The target is a BPL/LPL catalytic domain-containing protein from Desulfovibrio, and the sequence used here may be just one domain of it.

Target sequence: MGRGQLRRQWVSPPGNVYASVVLPQPGPGWSELLPLLAGWCFSRALEGLGFPVRLKWPNDFLLYDRKVAGMLLEERGGRLVLGVGLNLASVPDPGSLRQGCAVPAGTLCADGPLPGPLSLWTALVNAVRKGYTDSSDVVDPSHFPSLVTERLAWMGRRVLVVDGEESAYPARIMGLSDRGGLLLERDGRTEVLFSGSVAPL

The site is a mostly helical surface that mixes charged side chains with aromatic and aliphatic ones. The binder is a nanobody (VHH), numbered sequentially along its chain rather than by an antibody scheme.

Starting nanobody: QVQLVESGGGLVQVGGSLRLSCVVSGSIPRIISMGWYRQAPGKRREMVADILESGKTNYAGSVKGRFTISRDNAKKTSYLQMNNVKPEDTGVYYCRLITYLDYWGQGTQVTVSS

A model of the two together, with the target as the first chain:
């Protein structure tokens, strides 16, 4: 008998971890900021586990400019479901624990192997839920994008913006708008992007 | 463990000045923000000012131009300089540290009297 849906998603494929977290609806003023709130909570939880990630807007997480995690927030039946995936190096066999560990997750390889997938996800889920409640209860939504900007990948850099069909153009990342859009500088003008993606030039 | 110790609260006359200090000690994770919040009786705790890792400062509209936040990273201390205080500035002032966790001080009372 399986251990439930999260654990089954958890097991496949090797080296990657996937789970879902059900979150309560936040208070007023958060609806347009939900993806940022989820990203904030997830990034802080990862940092607490030794992974000082940056949020690649809108829903990817970079460690040293490599994608190590992604998220997707969906609403199902009035509930918020946060799907998260974490790309980890496989737990090495005893012979591969030699020095020179290149675990992309940073500090976890310093003192031994990664924790098992279930233990890792349990700690992550608990940290996300706690941070979500703490943030949505106390932080003013109007101030929140400024906090997230402190953890935004590629702040101040020029990037390639992919905005829809075949539209791609260079722009400089300037921060986040009050409604959670990506602020861009292009040809001396500020623009706001609410959907799309960014990539290195 | 992280500890936050506020000092500098007390009684101050309308139009006067007060300087609050918050010293952070212990094994401190990377700081995202150091800030001050306040709570008047019967009201929710509200942000007064903060200073972000980048050095950007933010202020509540009610204190802008009168209060100044600053920090000394070497001493792990934030300061709130309160000038031209008003009766509505009365409340308990809490130091807050945001890292991958949130930390709060115990609060220091500021009372503005005429």
């Amino acid at each position: 008998m399986g251990r439930g849906q999260l654990r089954r998603q958890w097991v496949s494929p090797p080296g990657n971890v996937y789970a879902s977290v059900v979150l309560p609806q936040p208070g007023p003023g958060w609806s347009e900021l939900l993806p940022l709130l989820a990203g904030w909570c997830f990034s802080r939880a990862l940092e607490g586990l030794g992974f000082p990630v940056r949020l690649k807007w809108p829903n990817d997480f970079l460690l040293y400019d490599r994608k190590v995690a992604g998220m997707l927030l969906e609403e199902r039946g009035g509930r918020l479901v946060l799907g998260v995936g974490l790309n980890l190096a496989s737990v090495p066999d005893p012979g591969s624990l030699r020095q020179g560990c290149a675990v992309p997750a940073g500090t976890l390889c310093a003192d031994g192997p990664l924790p098992g997938p279930l233990s890792l996800w349990t700690a992550l889920v608990n940290a996300v839920r706690k941070g979500y409640t703490d943030s949505s209860d106390v932080v003013d939504p109007s101030h929140f994008p400024s906090l997230v900007t402190e953890r935004l990948a590629w702040m101040g850099r020029r990037v390639l913006v992919v905005d829809g069909e075949e539209s791609a153009y260079p722009a400089r990342i300037m921060g986040l708008s009050d409604r959670g859009g990506l602020l861009l500088e292009r040809d001396g003008r500020t623009e706001v992007l609410f959907s799309g993606s960014v990539a290195p030039l | 463990q992280v500890q936050l110790v506020e000092s500098g609260g007390g009684l101050v006359q309308v139009g006067g000045s007060l300087r609050l200090s918050c010293v952070v000690s212990g094994s401190i994770p990377r700081i995202i923000s150091m800030g001050w919040y306040r709570q008047a009786p019967g009201k929710r705790r509200e942000m007064v000012a903060d200073i972000l890792e980048s050095g950007k400062t933010n202020y509540a509209g009610s204190v802008k131009g009168r209060f100044t936040i600053s920090r000394d990273n070497a001493k792990k201390t934030s300061y709130l300089q309160m000038n031209n205080v008003k009766p509505e500035d009365t409340g308990v002032y809490y130091c807050r540290l945001i890292t991958y966790l949130d930390y709060w001080g115990q609060g220091t009372q500021v009372t503005v009297s005429s």

All structures and outcomes here are computed, with binding judged from predicted complexes rather than measured. Each mutant is built on and compared with the template, the best design up to that point.

## Mutant 1: R30S and L52I

With R30S in CDR1 and L52I in CDR2, predicted binding is greatly reduced. In the template, Arg30 lies near the target's like-charged Arg54 and Arg151, while Leu52 rests against its Ser146 and Glu150. Serine removes a long cationic side chain, and isoleucine moves a branch closer to the backbone. The mutant has no reliable modelled placement, and either mutation could be responsible.

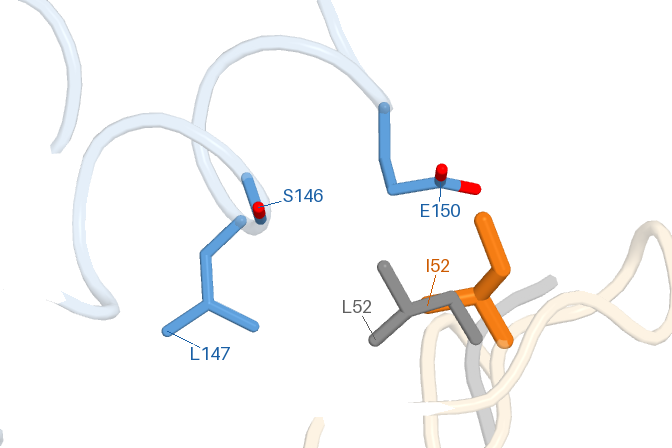
L52I is overlaid on the template's pose near target Ser146, Leu147 and Glu150, with the old side chain gray, the new one orange and target residues blue. Each close-up shows one of several predicted models, with close polar atoms joined by dashes; the text goes by what most predictions agree on, which may be fewer bonds.

## Mutant 2: E53G and L101N

Combining E53G in CDR2 with L101N in CDR3 ranks far worse. The binder's Glu53 forms a salt bridge with target Arg151 and a backbone hydrogen bond to target Glu150, whereas Leu101 only grazes target Arg44. Glycine gives up the charge and may loosen the loop, but the complex is too uncertain to separate this from the effect of asparagine.

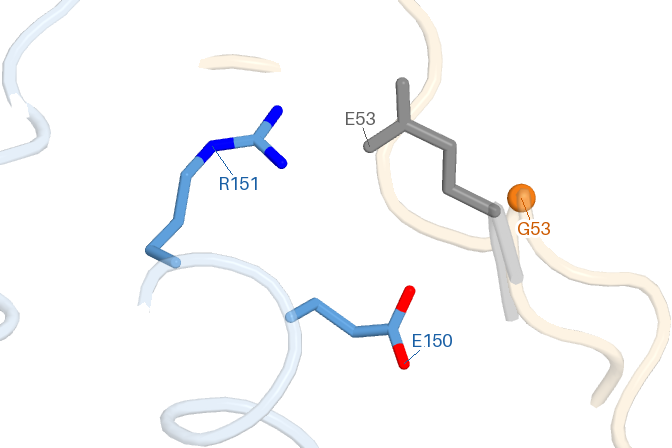
E53G is shown on the template's pose with target Glu150 and Arg151.

## Mutant 3: T99Y

The CDR3 mutation T99Y gives a large predicted loss. Thr99 hydrogen-bonds to target Arg44 through its backbone, which tyrosine could in principle also do. No dependable complex emerges, and the contacts do not explain why. Perhaps the small, branched threonine helps shape the loop.

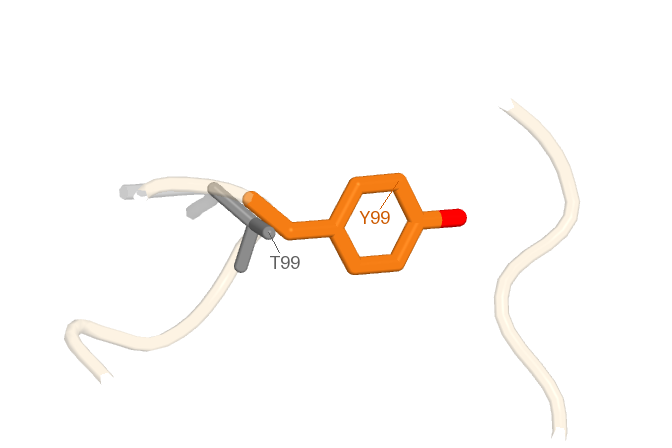
T99Y is overlaid on the template's pose, with no target residue near enough to draw.

## Mutant 4: K56E

Predicted binding falls sharply with K56E in CDR2. The template's Lys56 hydrogen-bonds to target Ser146, with target Glu150 nearby. Glutamate cannot donate that bond and brings negative charge toward an acidic residue. Repulsion is a plausible cause, though the mutant's position on the target is unresolved.

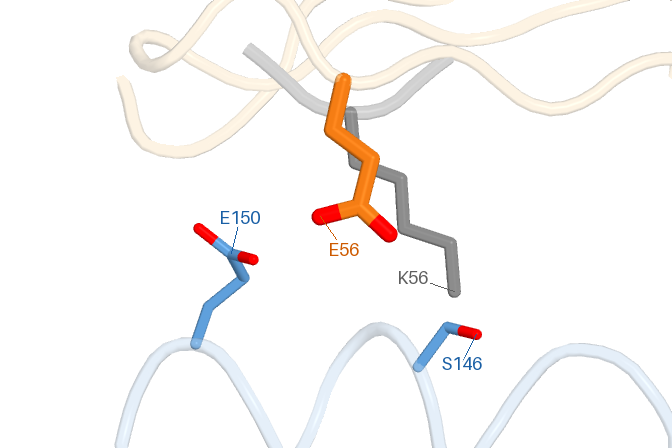
K56E is placed on the template's pose beside target Ser146 and Glu150.

## Mutant 5: R30Q

On its own, R30Q in CDR1 ranks far worse. Neutralizing a binder arginine near the target's Arg54 and Arg151 might be expected to relieve repulsion, yet the mutant finds no convincing arrangement. The template's contacts do not account for this. Nearby like charges are evidently not reason enough to remove a residue.

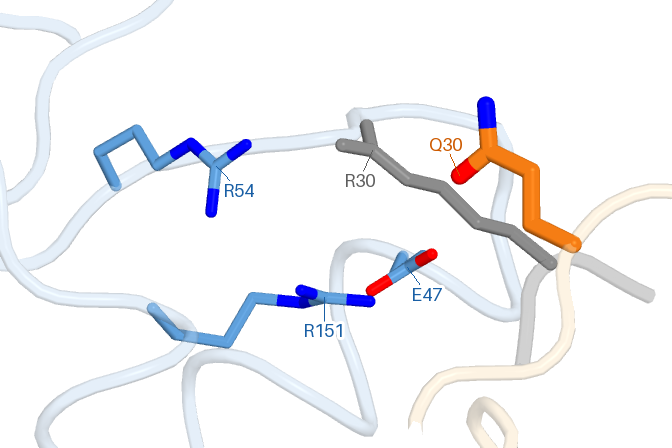
R30Q appears on the template's pose among target Glu47, Arg54 and Arg151.

## Mutant 6: I98M and L101N

Two CDR3 mutations, I98M and L101N, together bring a large predicted loss. Ile98 makes hydrophobic contact with the target's Trp40 and Leu147, and methionine, though also nonpolar, is more flexible and may fit less snugly. No new contacts can be trusted. Since L101N also appears in mutant 2, it could underlie both results.

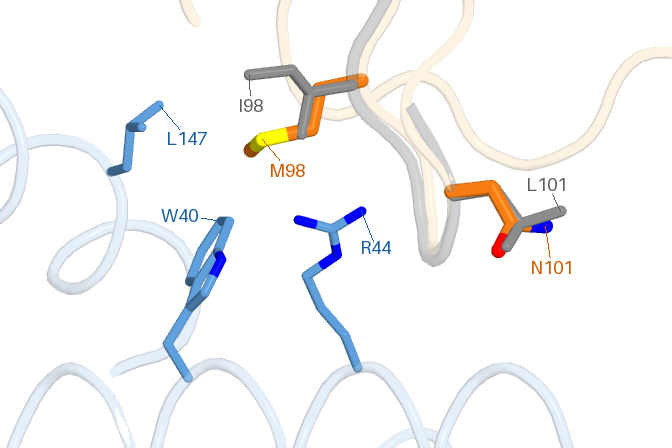
I98M and L101N are laid onto the template's pose with target Trp40, Arg44 and Leu147.

## Mutant 7: I32E and S54N

When I32E in CDR1 accompanies S54N in CDR2, predicted binding is much reduced. Ile32 nestles among the target's Trp40, Arg44, Glu150 and Arg151, and Ser54 hydrogen-bonds to Glu150 through both backbone and side chain. Glutamate may be costly to bury there, and asparagine may overreach the serine's bond. With the pose uncertain, both remain inferences.

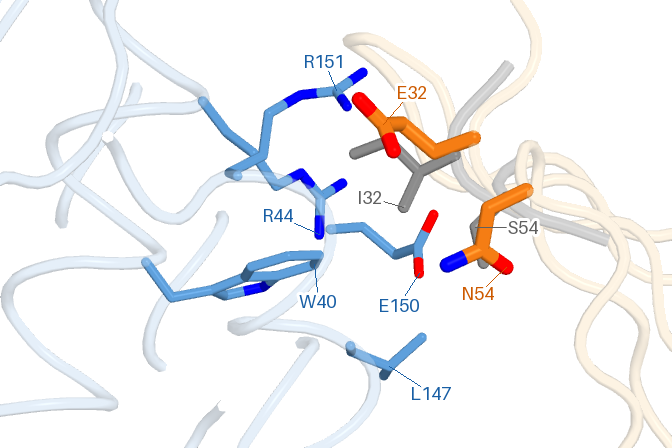
I32E and S54N are overlaid on the template's pose by target Trp40, Arg44, Leu147, Glu150 and Arg151.

## Mutant 8: P29G and N58F

The pairing of P29G in CDR1 and N58F in CDR2 ranks better. Asn58 touches target His143, and the broader phenylalanine ring covers both His143 and Ser146. Position 29 makes no lasting contact before or after, but glycine may free the loop, as neighboring Arg30 gains a backbone hydrogen bond to target Arg151. Neither mutation can be credited alone.

Binder Glu53 loses its backbone bond to Glu150, and Lys56 its bond to Ser146, which suggests that losing the latter is not the whole story of K56E. This mutant becomes the template.

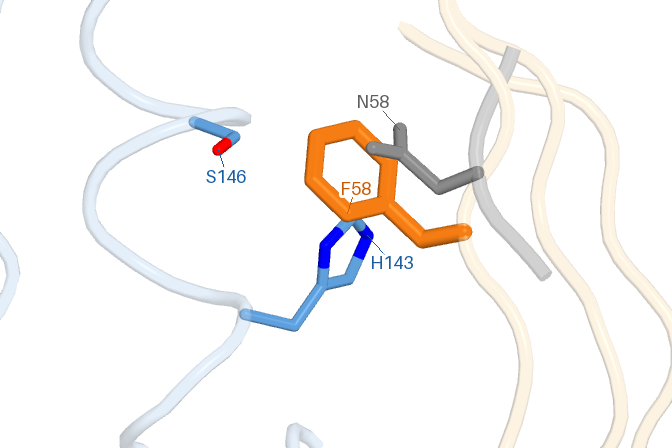
N58F is shown with target His143 and Ser146.

## Mutant 9: L101I

Predicted binding is reduced by L101I in CDR3. Both leucine and isoleucine only brush target Arg44, but the binder's Arg30 loses its backbone bond to target Arg151. The altered branching may shift the loop and, with it, the wider interface. The template keeps Leu101.

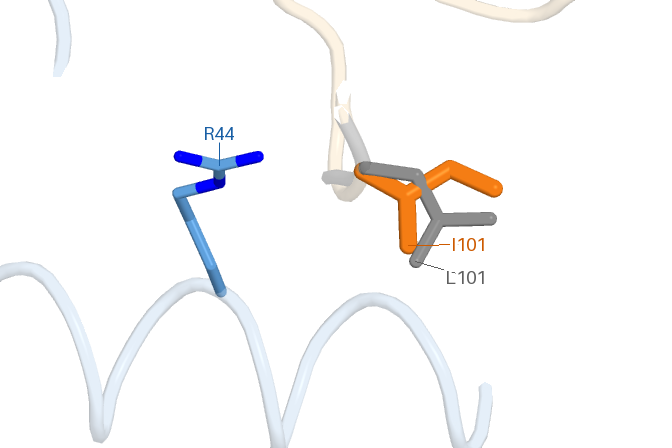
L101I is shown next to target Arg44.

## Mutant 10: L52F and F58Y

Making L52F and F58Y together in CDR2 ranks far worse. Leu52 and Phe58 both lie against target Ser146, with the former also meeting Glu150 and the latter His143. Enlarging both may crowd this stretch of helix, although the modelled complex is too doubtful to show which matters.

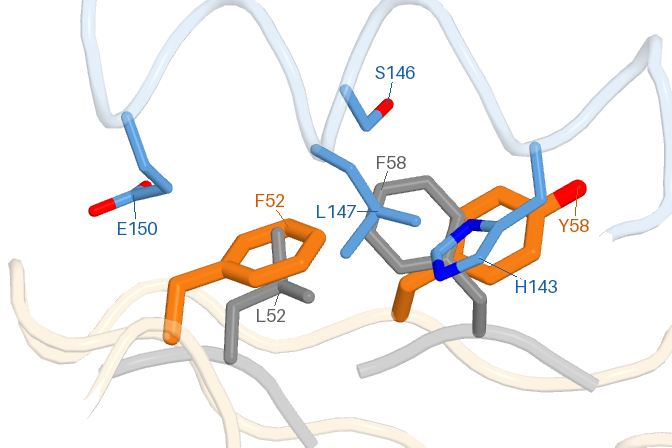
L52F and F58Y are shown with target His143, Ser146, Leu147 and Glu150.

## Mutant 11: I32H and Y100R

A large predicted loss follows I32H in CDR1 with Y100R in CDR3. The template's Tyr100 lies over the target's Glu47 and Gly48 and bonds to its Arg44 through the backbone. Arginine could pair with Glu47, but it gives up a ring suited to the flat surface at a glycine. Histidine meanwhile makes position 32 more polar. No trustworthy pose distinguishes these effects.

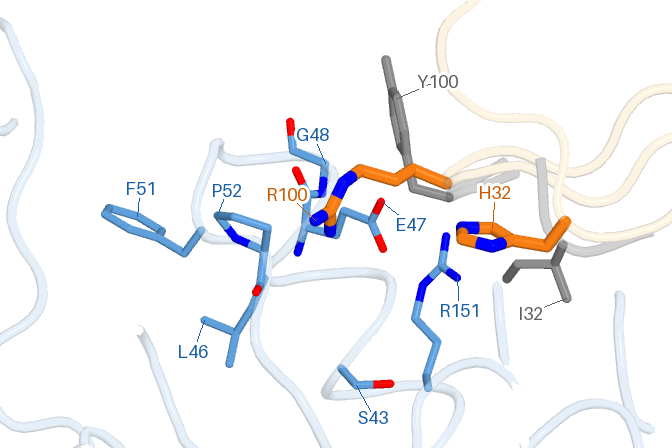
I32H and Y100R are set on the template's pose near target residues including Glu47, Gly48 and Arg151.

## Mutant 12: I32W and Y100R

With I32W in CDR1, again alongside Y100R in CDR3, the design ranks far worse. Tryptophan is hydrophobic but may be too bulky for the space isoleucine fills by target Trp40 and Arg151. The placement is again unreliable, and Y100R alone could explain both this mutant and the previous one.

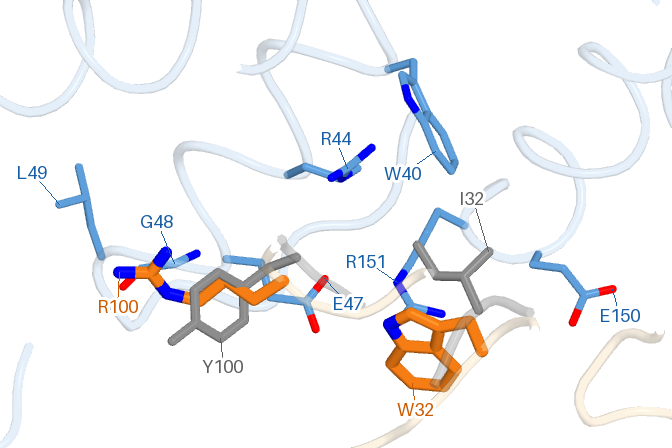
I32W and Y100R are overlaid on the template's pose near target residues including Trp40, Arg44, Glu47 and Arg151.

## Mutant 13: R96Y

Predicted binding is improved by R96Y, at the base of CDR3. Arg96 only skims the target's Asp134, Val138 and Val139, whereas tyrosine settles against Val138. A neutral ring probably suits this nonpolar spot better than a charge.

Elsewhere, binder Leu101 gains a backbone bond to target Arg44, and Arg30 trades its bond to Arg151 for one to the backbone of Glu150. Ile32 loses contact with Trp40, and Glu53 loses its salt bridge to Arg151. Tyr96 is carried forward in the new template.

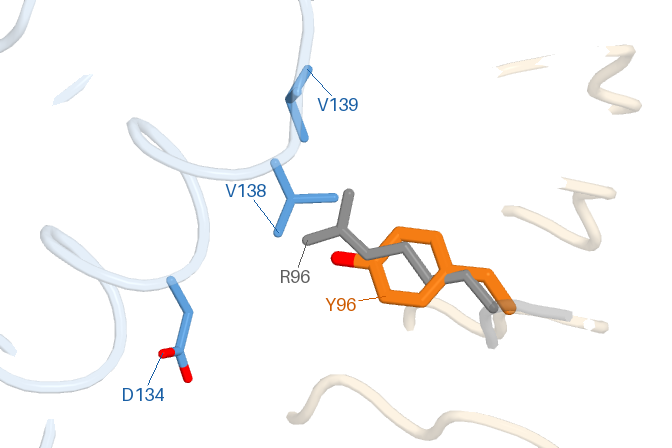
R96Y is shown with target Asp134, Val138 and Val139.

## Mutant 14: T99P and Y100H

The adjacent CDR3 mutations T99P and Y100H greatly reduce predicted binding. In this template, Thr99 makes backbone bonds to target Arg44 and Arg151, and Tyr100 to Arg44. Proline could distort that backbone, while histidine offers less surface to target Glu47 and Gly48. The complex is poorly defined, so their shares are unknown.

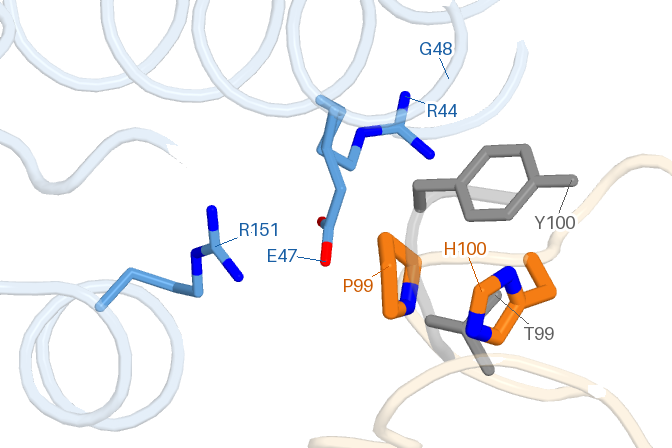
T99P and Y100H are shown with target Arg44, Glu47, Gly48 and Arg151.

## Mutant 15: T57I and F58H

Together, T57I and F58H in CDR2 give a predicted gain. Position 57 has no persistent target contact with either residue. His58 stays against target His143 but no longer reaches Ser146. Binder Arg30 switches its bond from Glu150 back to Arg151, close to that residue's like charge, and Ile32 regains Trp40. Tyr96 loses its contact with Val138, and Asp50 its packing against His143.

The smaller ring may let the nanobody settle differently, but the contacts do not clearly explain the gain, and Ile57 could contribute. Both mutations are kept.

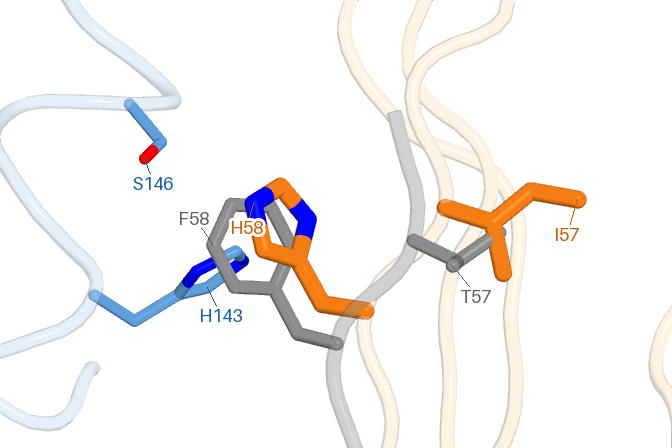
F58H and T57I are shown with target His143 and Ser146.

## The resulting design

Mutant 15 is the best design overall. It carries P29G, T57I, N58H and R96Y, ranks far better than the start, and has a confidently predicted interface.

Final nanobody: QVQLVESGGGLVQVGGSLRLSCVVSGSIGRIISMGWYRQAPGKRREMVADILESGKIHYAGSVKGRFTISRDNAKKTSYLQMNNVKPEDTGVYYCYLITYLDYWGQGTQVTVSS

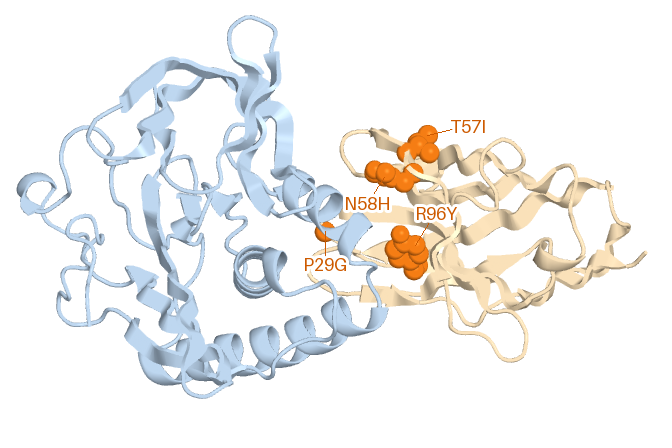
The whole final complex is shown with the target pale blue, the binder pale orange and side chains that differ from the start as orange spheres.

## What this target wants

The predictions favor compact hydrophobic residues at binder positions 32 and 98, against target Trp40. Target Arg44 is held by the backbones of binder Thr99 and Tyr100 and a salt bridge from Asp102, while the Tyr100 ring covers Glu47 and Gly48. Target Glu150 and Arg151 are met by nonpolar Leu52, acidic Glu53, small polar Ser54 and the backbone of Arg30.

At target His143, the models favor histidine or phenylalanine at binder position 58, each tested only with a second mutation, supported in the final design by Met47 and a hydrogen bond from Asp50. Framework Tyr37 and Trp104 cover target Val138, and tyrosine is preferred to arginine at position 96.

Single mutations argue against glutamine at 30, glutamate at 56, tyrosine at 99 and isoleucine at 101. More tentatively, because the evidence comes from pairs, the predictions favor leaving binder positions 32, 52 to 54, 98 and 100 as they are, and avoiding added bulk or altered charge there.